# Reading a minibinder interface on UPF0225 protein DR71_449

The target is UPF0225 protein DR71_449 from Corynebacterium, and the binder is an 84-residue minibinder.

Target sequence: MGRQLRENSAVTEAGLGTGNGARAGSGNAFFARARVTDSDLCPCGGGLYGQCCGPLHRGEREALTAAELMAARYSAYAAHEVDYIWRTWHPRYRPEVINVDDGVEWEGLTIINTVDGGEDDREGIVEFEAAFHDHDGVGTMHERSRFVRRARRWVYVDGEVTYS

Starting binder sequence: GITITLRPIPSLAASAAEARALRRRILRVLPRAPRALRRILRAILRALDEQEARGLPESAPGDGRTARIRAGRRFWEARVDDDQ

Predicted structure:
């Protein structure tokens, strides 16, 4: 029933996040990248972490829309919230191992488009783009991600990923 | 520039001709690829090598930019473009 981390992307071994995988942000803040606090800016750009994705990561509330889940998963990669990434992944599509330690810094998240995925929908598609850099250079990850609602909760399924 | 697309697919249907063509393409673009993309290209090469070791049916090559690969327990269509 479980899936290996690499099953959702051939590039997970390369250390560039995949699936709904965004990379961690901030090249200067080793402890901040590993431990985002409530008074830090949320990696997704939605405000302070404690007022944005932090409550979702701690299980204090659930994402209401597919787009909110996608942003929270992006922030979870940045904050190394591996449990959140795991439990919001559809169990039949999730990899066995999730790699968040890859030395990459995220520059920001842009949601490009959504199809369905609202509070009353059962399926949704979120198209997004994330810019990143590492010690080797800069790049852009684009993904068209599929989400479904299972047991009243949004979960990530898989997506088509393009790097450039 | 160079772009790399990975699309999940339900079944492998891999081809030795596709694998050889994509491998050759990757080797041509690697020296010119931004470093951020080289790790991805090498991961695709490893997947192609693993498939060749298992043996693949022969079939006509497609567009030379695309191959279907196994990575982990899933199947992917990998595409490498070198436009502009």
């Amino acid at each position: 029933m479980g899936r290996q981390l690499r099953e959702n992307s051939a590039v997970t071994e390369a250390g560039l996040g995949t699936g709904n995988g965004a990379r961690a942000g901030s090249g200067n803040a080793f402890f901040a990248r590993a431990r985002v606090t409530d008074s830090d800016l949320c990696p997704c750009g939605g405000g302070l972490y404690g007022q944005c994705c932090g409550p979702l990561h701690r299980g204090e509330r659930e994402a209401l829309t597919a787009a909110e889940l996608m942003a929270a998963r992006y922030s979870a990669y940045a904050a190394h919230e591996v449990d959140y990434i795991w439990r919001t992944w559809h169990p039949r599509y999730r990899p066995e191992v999730i790699n968040v330690d890859d030395g990459v810094e995220w520059e920001g998240l842009t949601i490009i488009n959504t199809v369905d995925g609202g509070e009353d929908d059962r399926e949704g598609i979120v198209e997004f783009e994330a810019a990143f850099h590492d010690h080797d250079g800069v790049g852009t990850m684009h993904e068209r991600s599929r989400f479904v609602r299972r047991a009243r909760r949004w979960v990530y399924v898989d997506g088509e990923v393009t790097y450039s | 520039g160079i772009t790399i697309t990975l699309r999940p697919i339900p079944s492998l249907a891999a081809s030795a001709a596709e694998a050889r063509a994509l491998r050759r393409r990757i080797l041509r673009v690697l020296p010119r690829a931004p470093r951020a993309l080289r790790r991805i290209l090498r991961a695709i090469l490893r997947a192609l090598d693993e498939q060749e070791a298992r043996g693949l049916p022969e079939s006509a090559p497609g567009d030379g930019r695309t191959a279907r690969i196994r990575a982990g327990r899933r199947f992917w269509e990998a595409r490498v473009d070198d436009d502009q």

All structures and binding outcomes here were computed with a model, not measured.

## Strand 1 and helix 2

The first mutant combined Ile4Tyr, Ala36Tyr and Trp76Tyr. It looks, by prediction, like a far worse binder than the working design, which at this point was the starting design. Ile4 on strand 1 had paired backbone to backbone with the target's Tyr163, Ala36 on helix 2 had packed against the target's Phe132, and Trp76 on strand 3 had only grazed the target's Ala10 and Gly159. The mutant gave no pose reliable enough to read new contacts from. Two small or medium side chains became large rings, so crowding is a plausible cause, but the mutations were not separated. The starting design stayed in place.

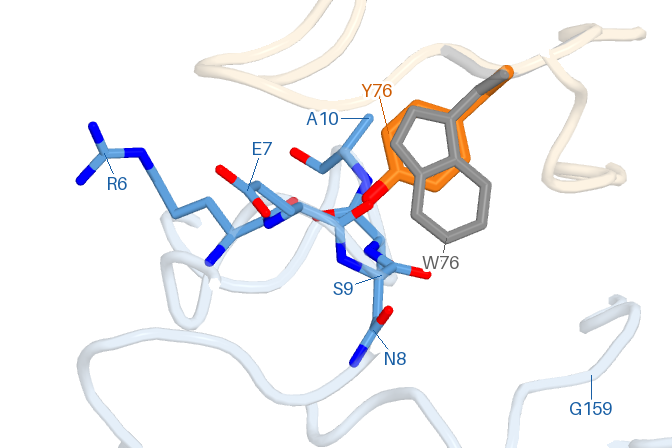
Trp76Tyr laid onto the earlier design's pose, with the old side chain in gray, the new one in orange and target residues, including Ala10 and Gly159, in blue. The close-ups each come from a single predicted structure, whose polar contacts are dashed; the text follows the consensus of the predictions, so the two can differ.

The next mutant carried Thr3Ser, Arg39Tyr and Ala71Lys. In this model, the trio appears to leave the binder about as good at binding the target as before. Ser3 kept Thr3's packing on the target's Ser164, and position 71 had no steady contact either way. Arg39 on helix 2 gave up salt bridges with the target's Asp134 and Asp136, while Tyr39 packed on the target's Arg6. The new packing may have offset the lost charge pairing. The working design did not change.

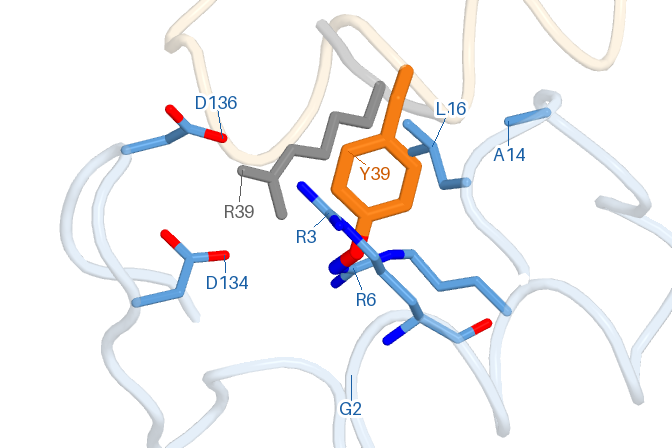
Arg39Tyr, shown with the target's Arg6, Asp134 and Asp136.

Arg39Tyr returned in a mutant with Ile4Trp and Arg46Asn. This variant showed greatly reduced predicted binding to the target, and again no dependable pose. Arg39Tyr had just been tolerated in other company, and Arg46 had no steady contact to lose. Suspicion therefore falls on Ile4Trp, where a much bulkier side chain may not fit, though no mutant tested it alone. The starting design was kept.

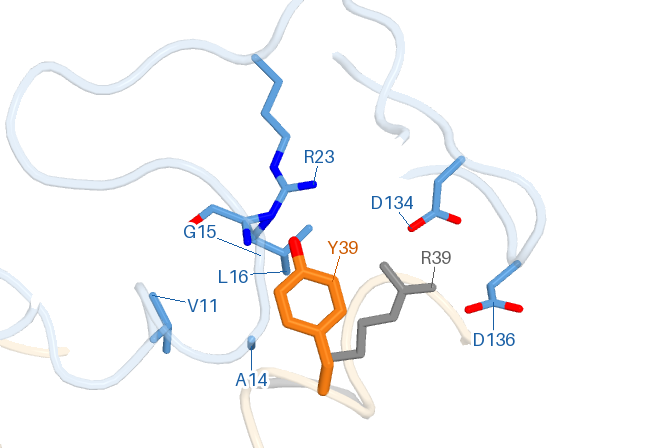
Arg39Tyr laid onto the earlier design's pose, with the target's Val11, Asp134 and Asp136.

Ile2Leu, Ile40Lys and Ala71Gln came next. The variant looks like neither a better nor a worse predicted binder than the working design. Leu2 touched the target's Tyr163 and Ser164 as lightly as Ile2 had, and position 71 still lacked a steady contact. On helix 2, Ile40 had packed on the target's Val11 and Tyr163, whereas Lys40 held on to Tyr163 only. Lysine's long carbon chain can still lie against a ring, which may be why the change cost so little. The working design stood.

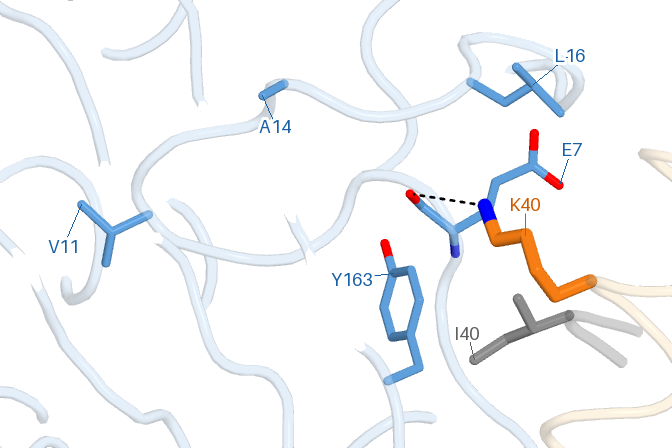
Ile40Lys, with the target's Val11 and Tyr163 among the residues drawn.

## Position 43 and strand 1

The following mutant had a single mutation, Ala43Glu on helix 2. In this model, it appears to leave the binder better at binding the target. Ala43 had brushed the target's Ala10 and Val11, while Glu43 lay near the target's Arg6. The opposite charges may attract, although the contact was slight. The pose also shifted, and the binder's Trp76 now packed on the target's Leu5. Ala43Glu was carried forward into the working design.

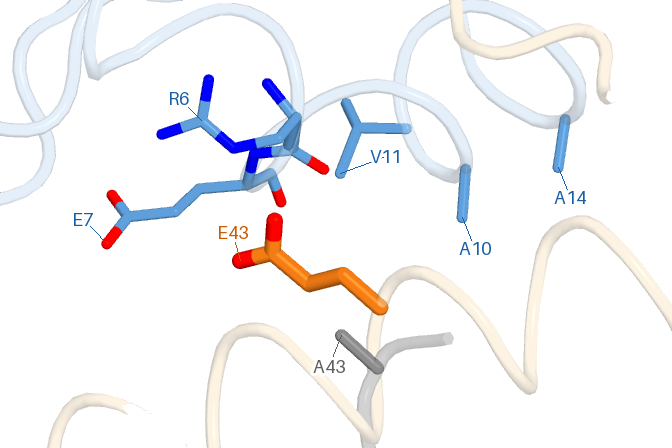
Ala43Glu, with the target's Arg6, Ala10 and Val11.

Arg7Lys, on strand 1, was then tried alone. The variant showed essentially unchanged predicted binding to the target. Arg7 had packed on the target's Glu160, and Lys7 did the same. Both side chains are long and positively charged, which suits an acidic neighbor and probably explains the tie. The working design kept Arg7.

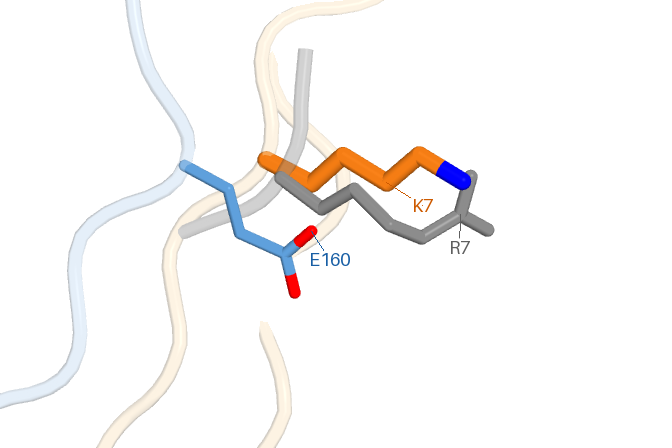
Arg7Lys beside the target's Glu160.

Ile2Tyr, Glu43Trp and Arg73Asp were combined next. The variant looks like a worse predicted binder than the working design. Tyr2 kept Ile2's light touch on the target's Tyr163 and Ser164. Trp43 lost the contact near the target's Arg6, and Trp76 lost its packing on Leu5, though Pro8 gained packing on Glu160. In the loop before strand 3, Arg73's side chain had hydrogen-bonded to the backbone of the target's Arg94; Asp73's bonded to the backbone of Glu96 instead. That put two negative charges close together, a possible part of the cost. None of the three was carried forward.

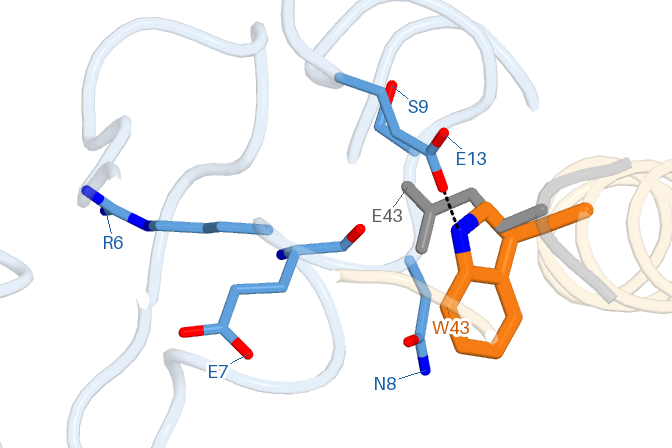
Glu43Trp, with the target's Arg6 and Glu7 among the residues drawn.

## Leu6, Pro8 and their neighbors

Leu6Thr, Arg35Asn and Ala36Ser formed the next mutant. In this model, they appear to leave the binder far worse at binding the target, with no trustworthy pose. Leu6 had packed on the target's Arg6 and paired backbone to backbone with Val161. On helix 2, Arg35 had packed on the target's Asp136, and Ala36 had lightly touched Phe132 and Asp134. Asparagine lacks arginine's positive charge, which may have mattered beside Asp136, but the three effects cannot be told apart. The working design was unchanged.

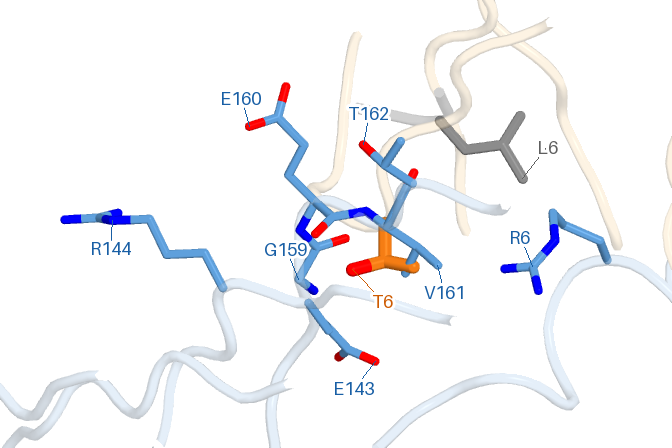
Leu6Thr laid onto the earlier design's pose, with the target's Arg6 and Val161.

Pro8Asn, at the end of the strand 1 contacts, was tested alone. The variant showed greatly reduced predicted binding to the target. Pro8 had packed on the target's Asp158 and Gly159, and Asn8 found no steady contact. The pose moved, and two other links went with it: Arg73's hydrogen bond to the backbone of Arg94 and Arg74's salt bridge with Asp158. Asparagine is more polar than proline and may be a poor substitute for its packing. Pro8 stayed.

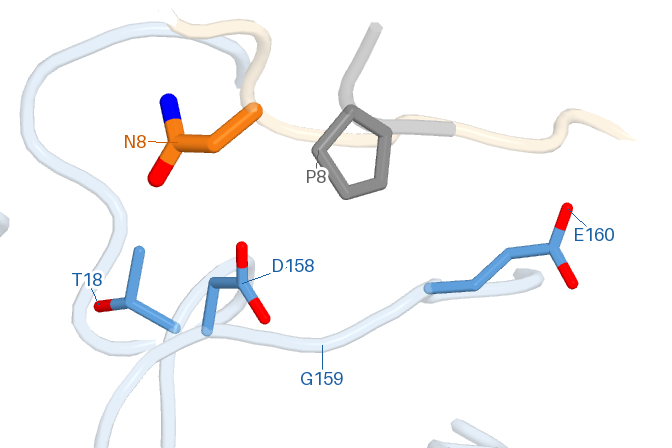
Pro8Asn, with the target's Asp158 and Gly159.

A further mutant joined Pro8Gln, Leu37Phe and Arg74Tyr. It looks like a far worse predicted binder than the working design, and its pose could not be relied on. Pro8 had the packing just described, Leu37 on helix 2 had packed on the target's Tyr163 and Ser164, and Arg74 on strand 3 had held a salt bridge with Asp158. Tyrosine cannot replace that charge pairing, one likely loss among several. The working design remained.

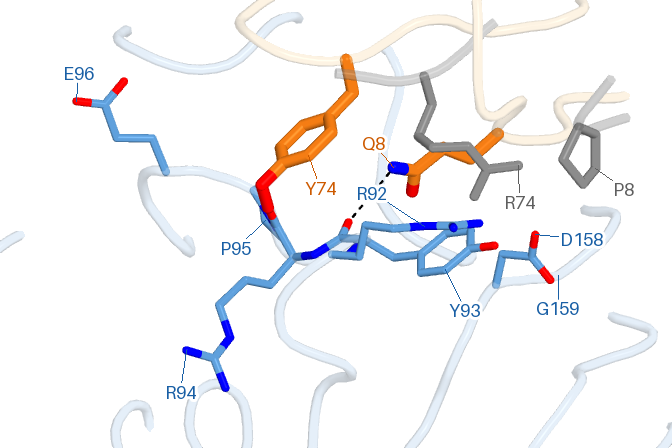
Arg74Tyr and Pro8Gln, with the target's Asp158 and Gly159.

## Arg46 and Trp76

Arg46Tyr, on helix 2, was a single mutation. In this model, it appears to leave the binder no better or worse at binding the target. Arg46 had no steady contact, while Tyr46 packed on the target's Arg6 as the pose shifted. The contacts do not explain why this extra packing brought no gain. Arg46 was retained.

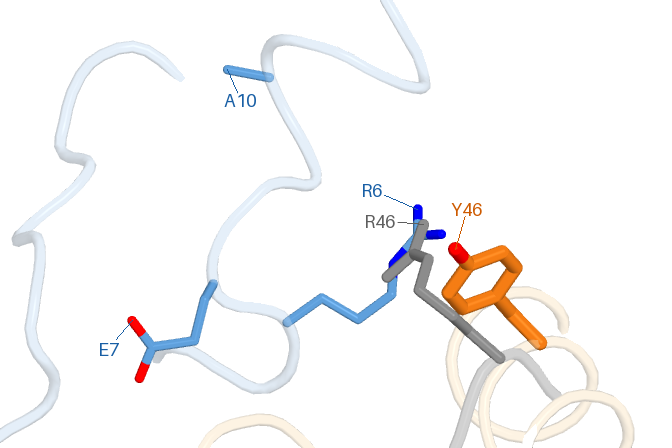
Arg46Tyr, with the target's Arg6, Glu7 and Ala10.

Leu6Lys, Arg35Ser and Trp76Val followed together. The variant showed greatly reduced predicted binding to the target, without a usable pose. The mutations replaced Leu6 beside the target's Arg6, Arg35 against Asp136, and Trp76 against Leu5. A lysine at position 6 would bring a positive charge toward Arg6, which may be unfavorable, but the shares of blame are unknown. The working design stood.

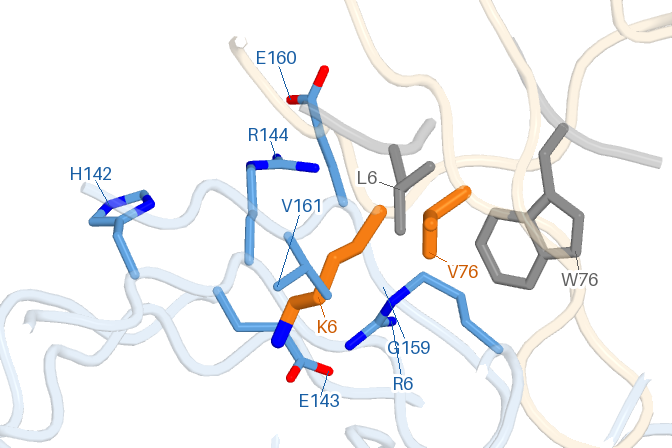
Leu6Lys and Trp76Val laid onto the earlier design's pose, with the target's Arg6 and Val161.

Trp76Tyr, part of the very first mutant, was now tried alone. The variant looks like neither a better nor a worse predicted binder than the working design. Trp76's packing on the target's Leu5 disappeared and Tyr76 made no steady contact, so that packing probably contributed little. This also makes Trp76Tyr a less likely culprit in the first mutant, although the background has since changed. Trp76 was kept.

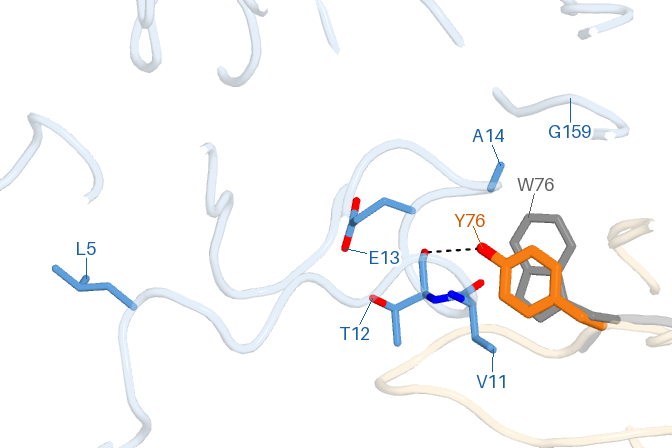
Trp76Tyr, with the target's Leu5 and Gly159 among the residues drawn.

## The loop at position 73

Thr3Ser, Leu30Arg and Arg73Lys made up the next mutant. In this model, they appear to leave the binder better at binding the target. Ser3 kept Thr3's light touch on the target's Thr162, Tyr163 and Ser164, and position 30 on helix 1 had no steady contact before or after. At position 73, the side chain's hydrogen bond to the backbone of Arg94 gave way to one from Lys73's own backbone to the target's Glu7. This is the clearest local change, but it cannot be given sole credit. All three mutations entered the working design.

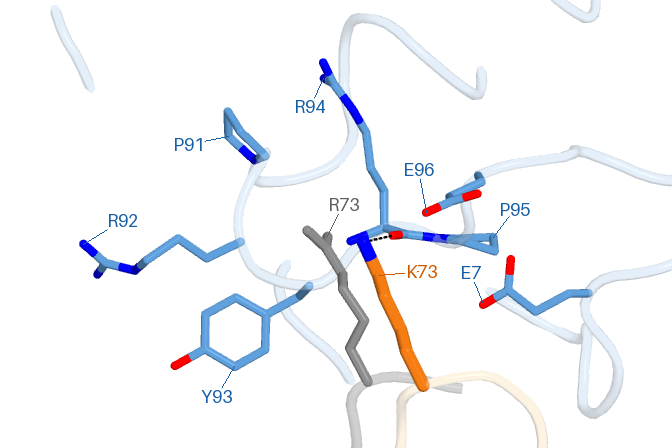
Arg73Lys, with the target's Glu7 and Arg94.

## Leu37 and the neighboring contacts

Leu37Gln was tested alone. The variant showed greatly reduced predicted binding to the target. Leu37 had packed on the target's Tyr163 and Ser164; Gln37 only skimmed them. A polar side chain probably suits this greasy contact poorly, and a new salt bridge between the binder's Glu43 and the target's Arg6 did not make up for it. Leu37 stayed.

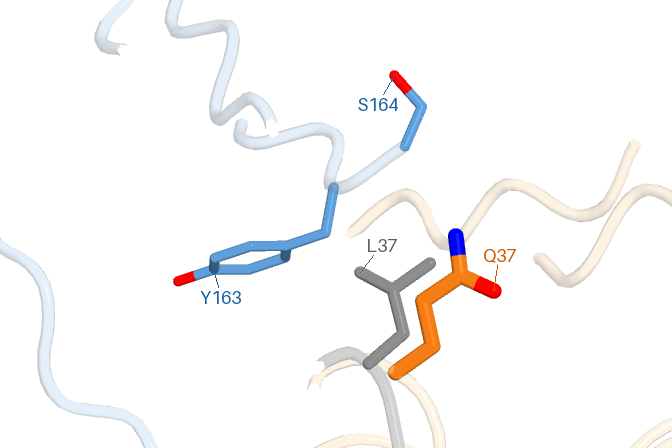
Leu37Gln, with the target's Tyr163 and Ser164.

Leu37Trp, also alone, came next. It looks like a far worse predicted binder than the working design. Trp37 still packed on the target's Tyr163 and Ser164 and added Phe132, and Ser3 packed on Ser164. Yet the pose shifted, and Ala36 lost Phe132, Ala71 lost Leu5, and Lys73 lost its backbone hydrogen bond to Glu7. The larger ring system may have pushed neighbors out of place. Leu37 was kept.

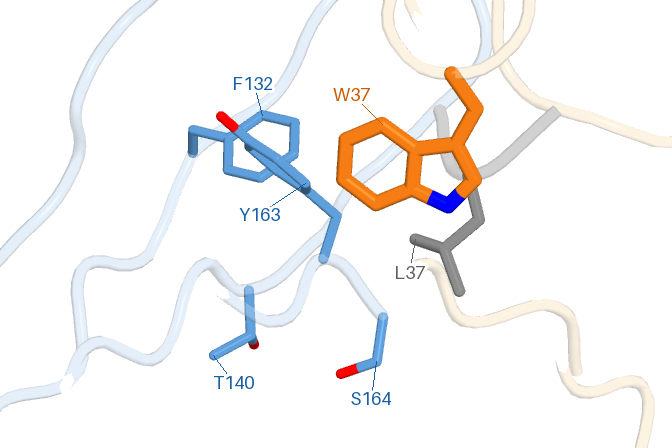
Leu37Trp, with the target's Phe132, Tyr163 and Ser164.

Arg7Gln, Gly72Trp and Lys73Arg were then combined. In this model, they appear to leave the binder far worse at binding the target, with no pose to trust. Arg7 had packed on the target's Glu160, Gly72 had skirted Leu5 and Glu7, and Lys73's backbone had bonded to Glu7. Glycine to tryptophan is an extreme jump in size and may have disrupted the loop, but Arg7Gln also removed a charge. The working design was unchanged.

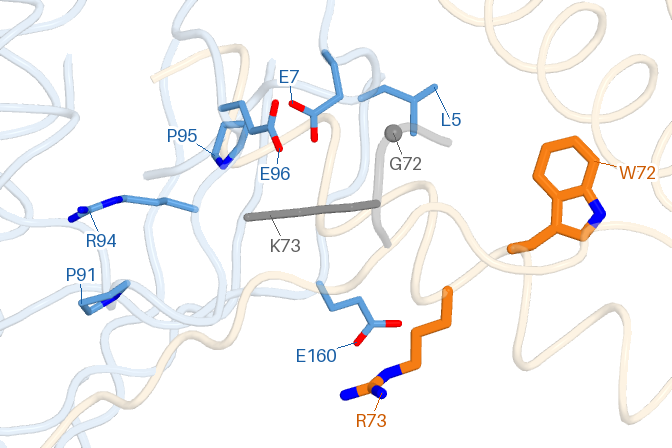
Lys73Arg and Gly72Trp laid onto the earlier design's pose, with the target's Leu5 and Glu7.

Another mutant held Ile2Val, Arg35Asp and Leu37Met. The variant showed greatly reduced predicted binding to the target. Val2, Asp35 and Met37 all touched the same target residues as their predecessors, but Ala36 lost Phe132 and Lys73 lost its bond to Glu7. Asp35 sat against the target's Asp136, where like charges should repel, a plausible though unisolated cause. The working design was retained.

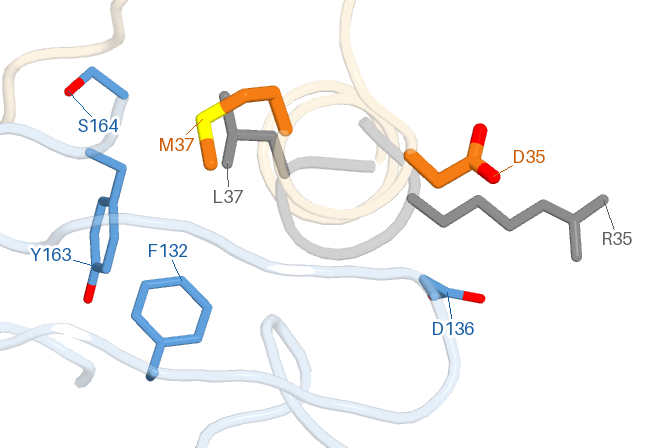
Leu37Met and Arg35Asp, with the target's Asp136, Tyr163 and Ser164.

The best design overall was therefore the starting design plus Thr3Ser, Leu30Arg, Ala43Glu and Arg73Lys, predicted to bind far better than the start.

Final binder sequence: GISITLRPIPSLAASAAEARALRRRILRVRPRAPRALRRILREILRALDEQEARGLPESAPGDGRTARIRAGKRFWEARVDDDQ

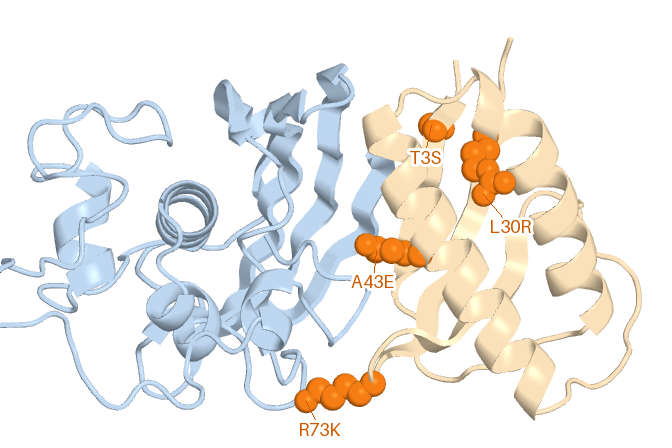
The whole final complex, with the target in pale blue, the binder in pale orange and the side chains that differ from the start as orange spheres.

## What this target wants from a binder

The predictions most clearly favor leucine at position 37, against the target's Tyr163 and Ser164: glutamine and tryptophan each failed alone, and phenylalanine and methionine failed in company. Proline at position 8, over Asp158 and Gly159, is similarly favored, since asparagine alone was costly.

The target's acidic patches seem to want positive partners. Arginine or lysine serves at position 7 beside Glu160. Arginine looks sensible at 35 near Asp136 and at 74 near Asp158, though replacements there were tested only in groups. The target's Arg6 is the reverse case, and glutamate at position 43 was favored on its own. Leucine at 6 and isoleucine at 4 also look worth keeping, with the same doubt about grouped mutations.

Positions 39, 40, 46 and 76 appear more forgiving, so a visible contact is not always a valuable one. The predictions advise against placing like charges together, oversized side chains in tight spots, or polar groups where leucine 37 packs.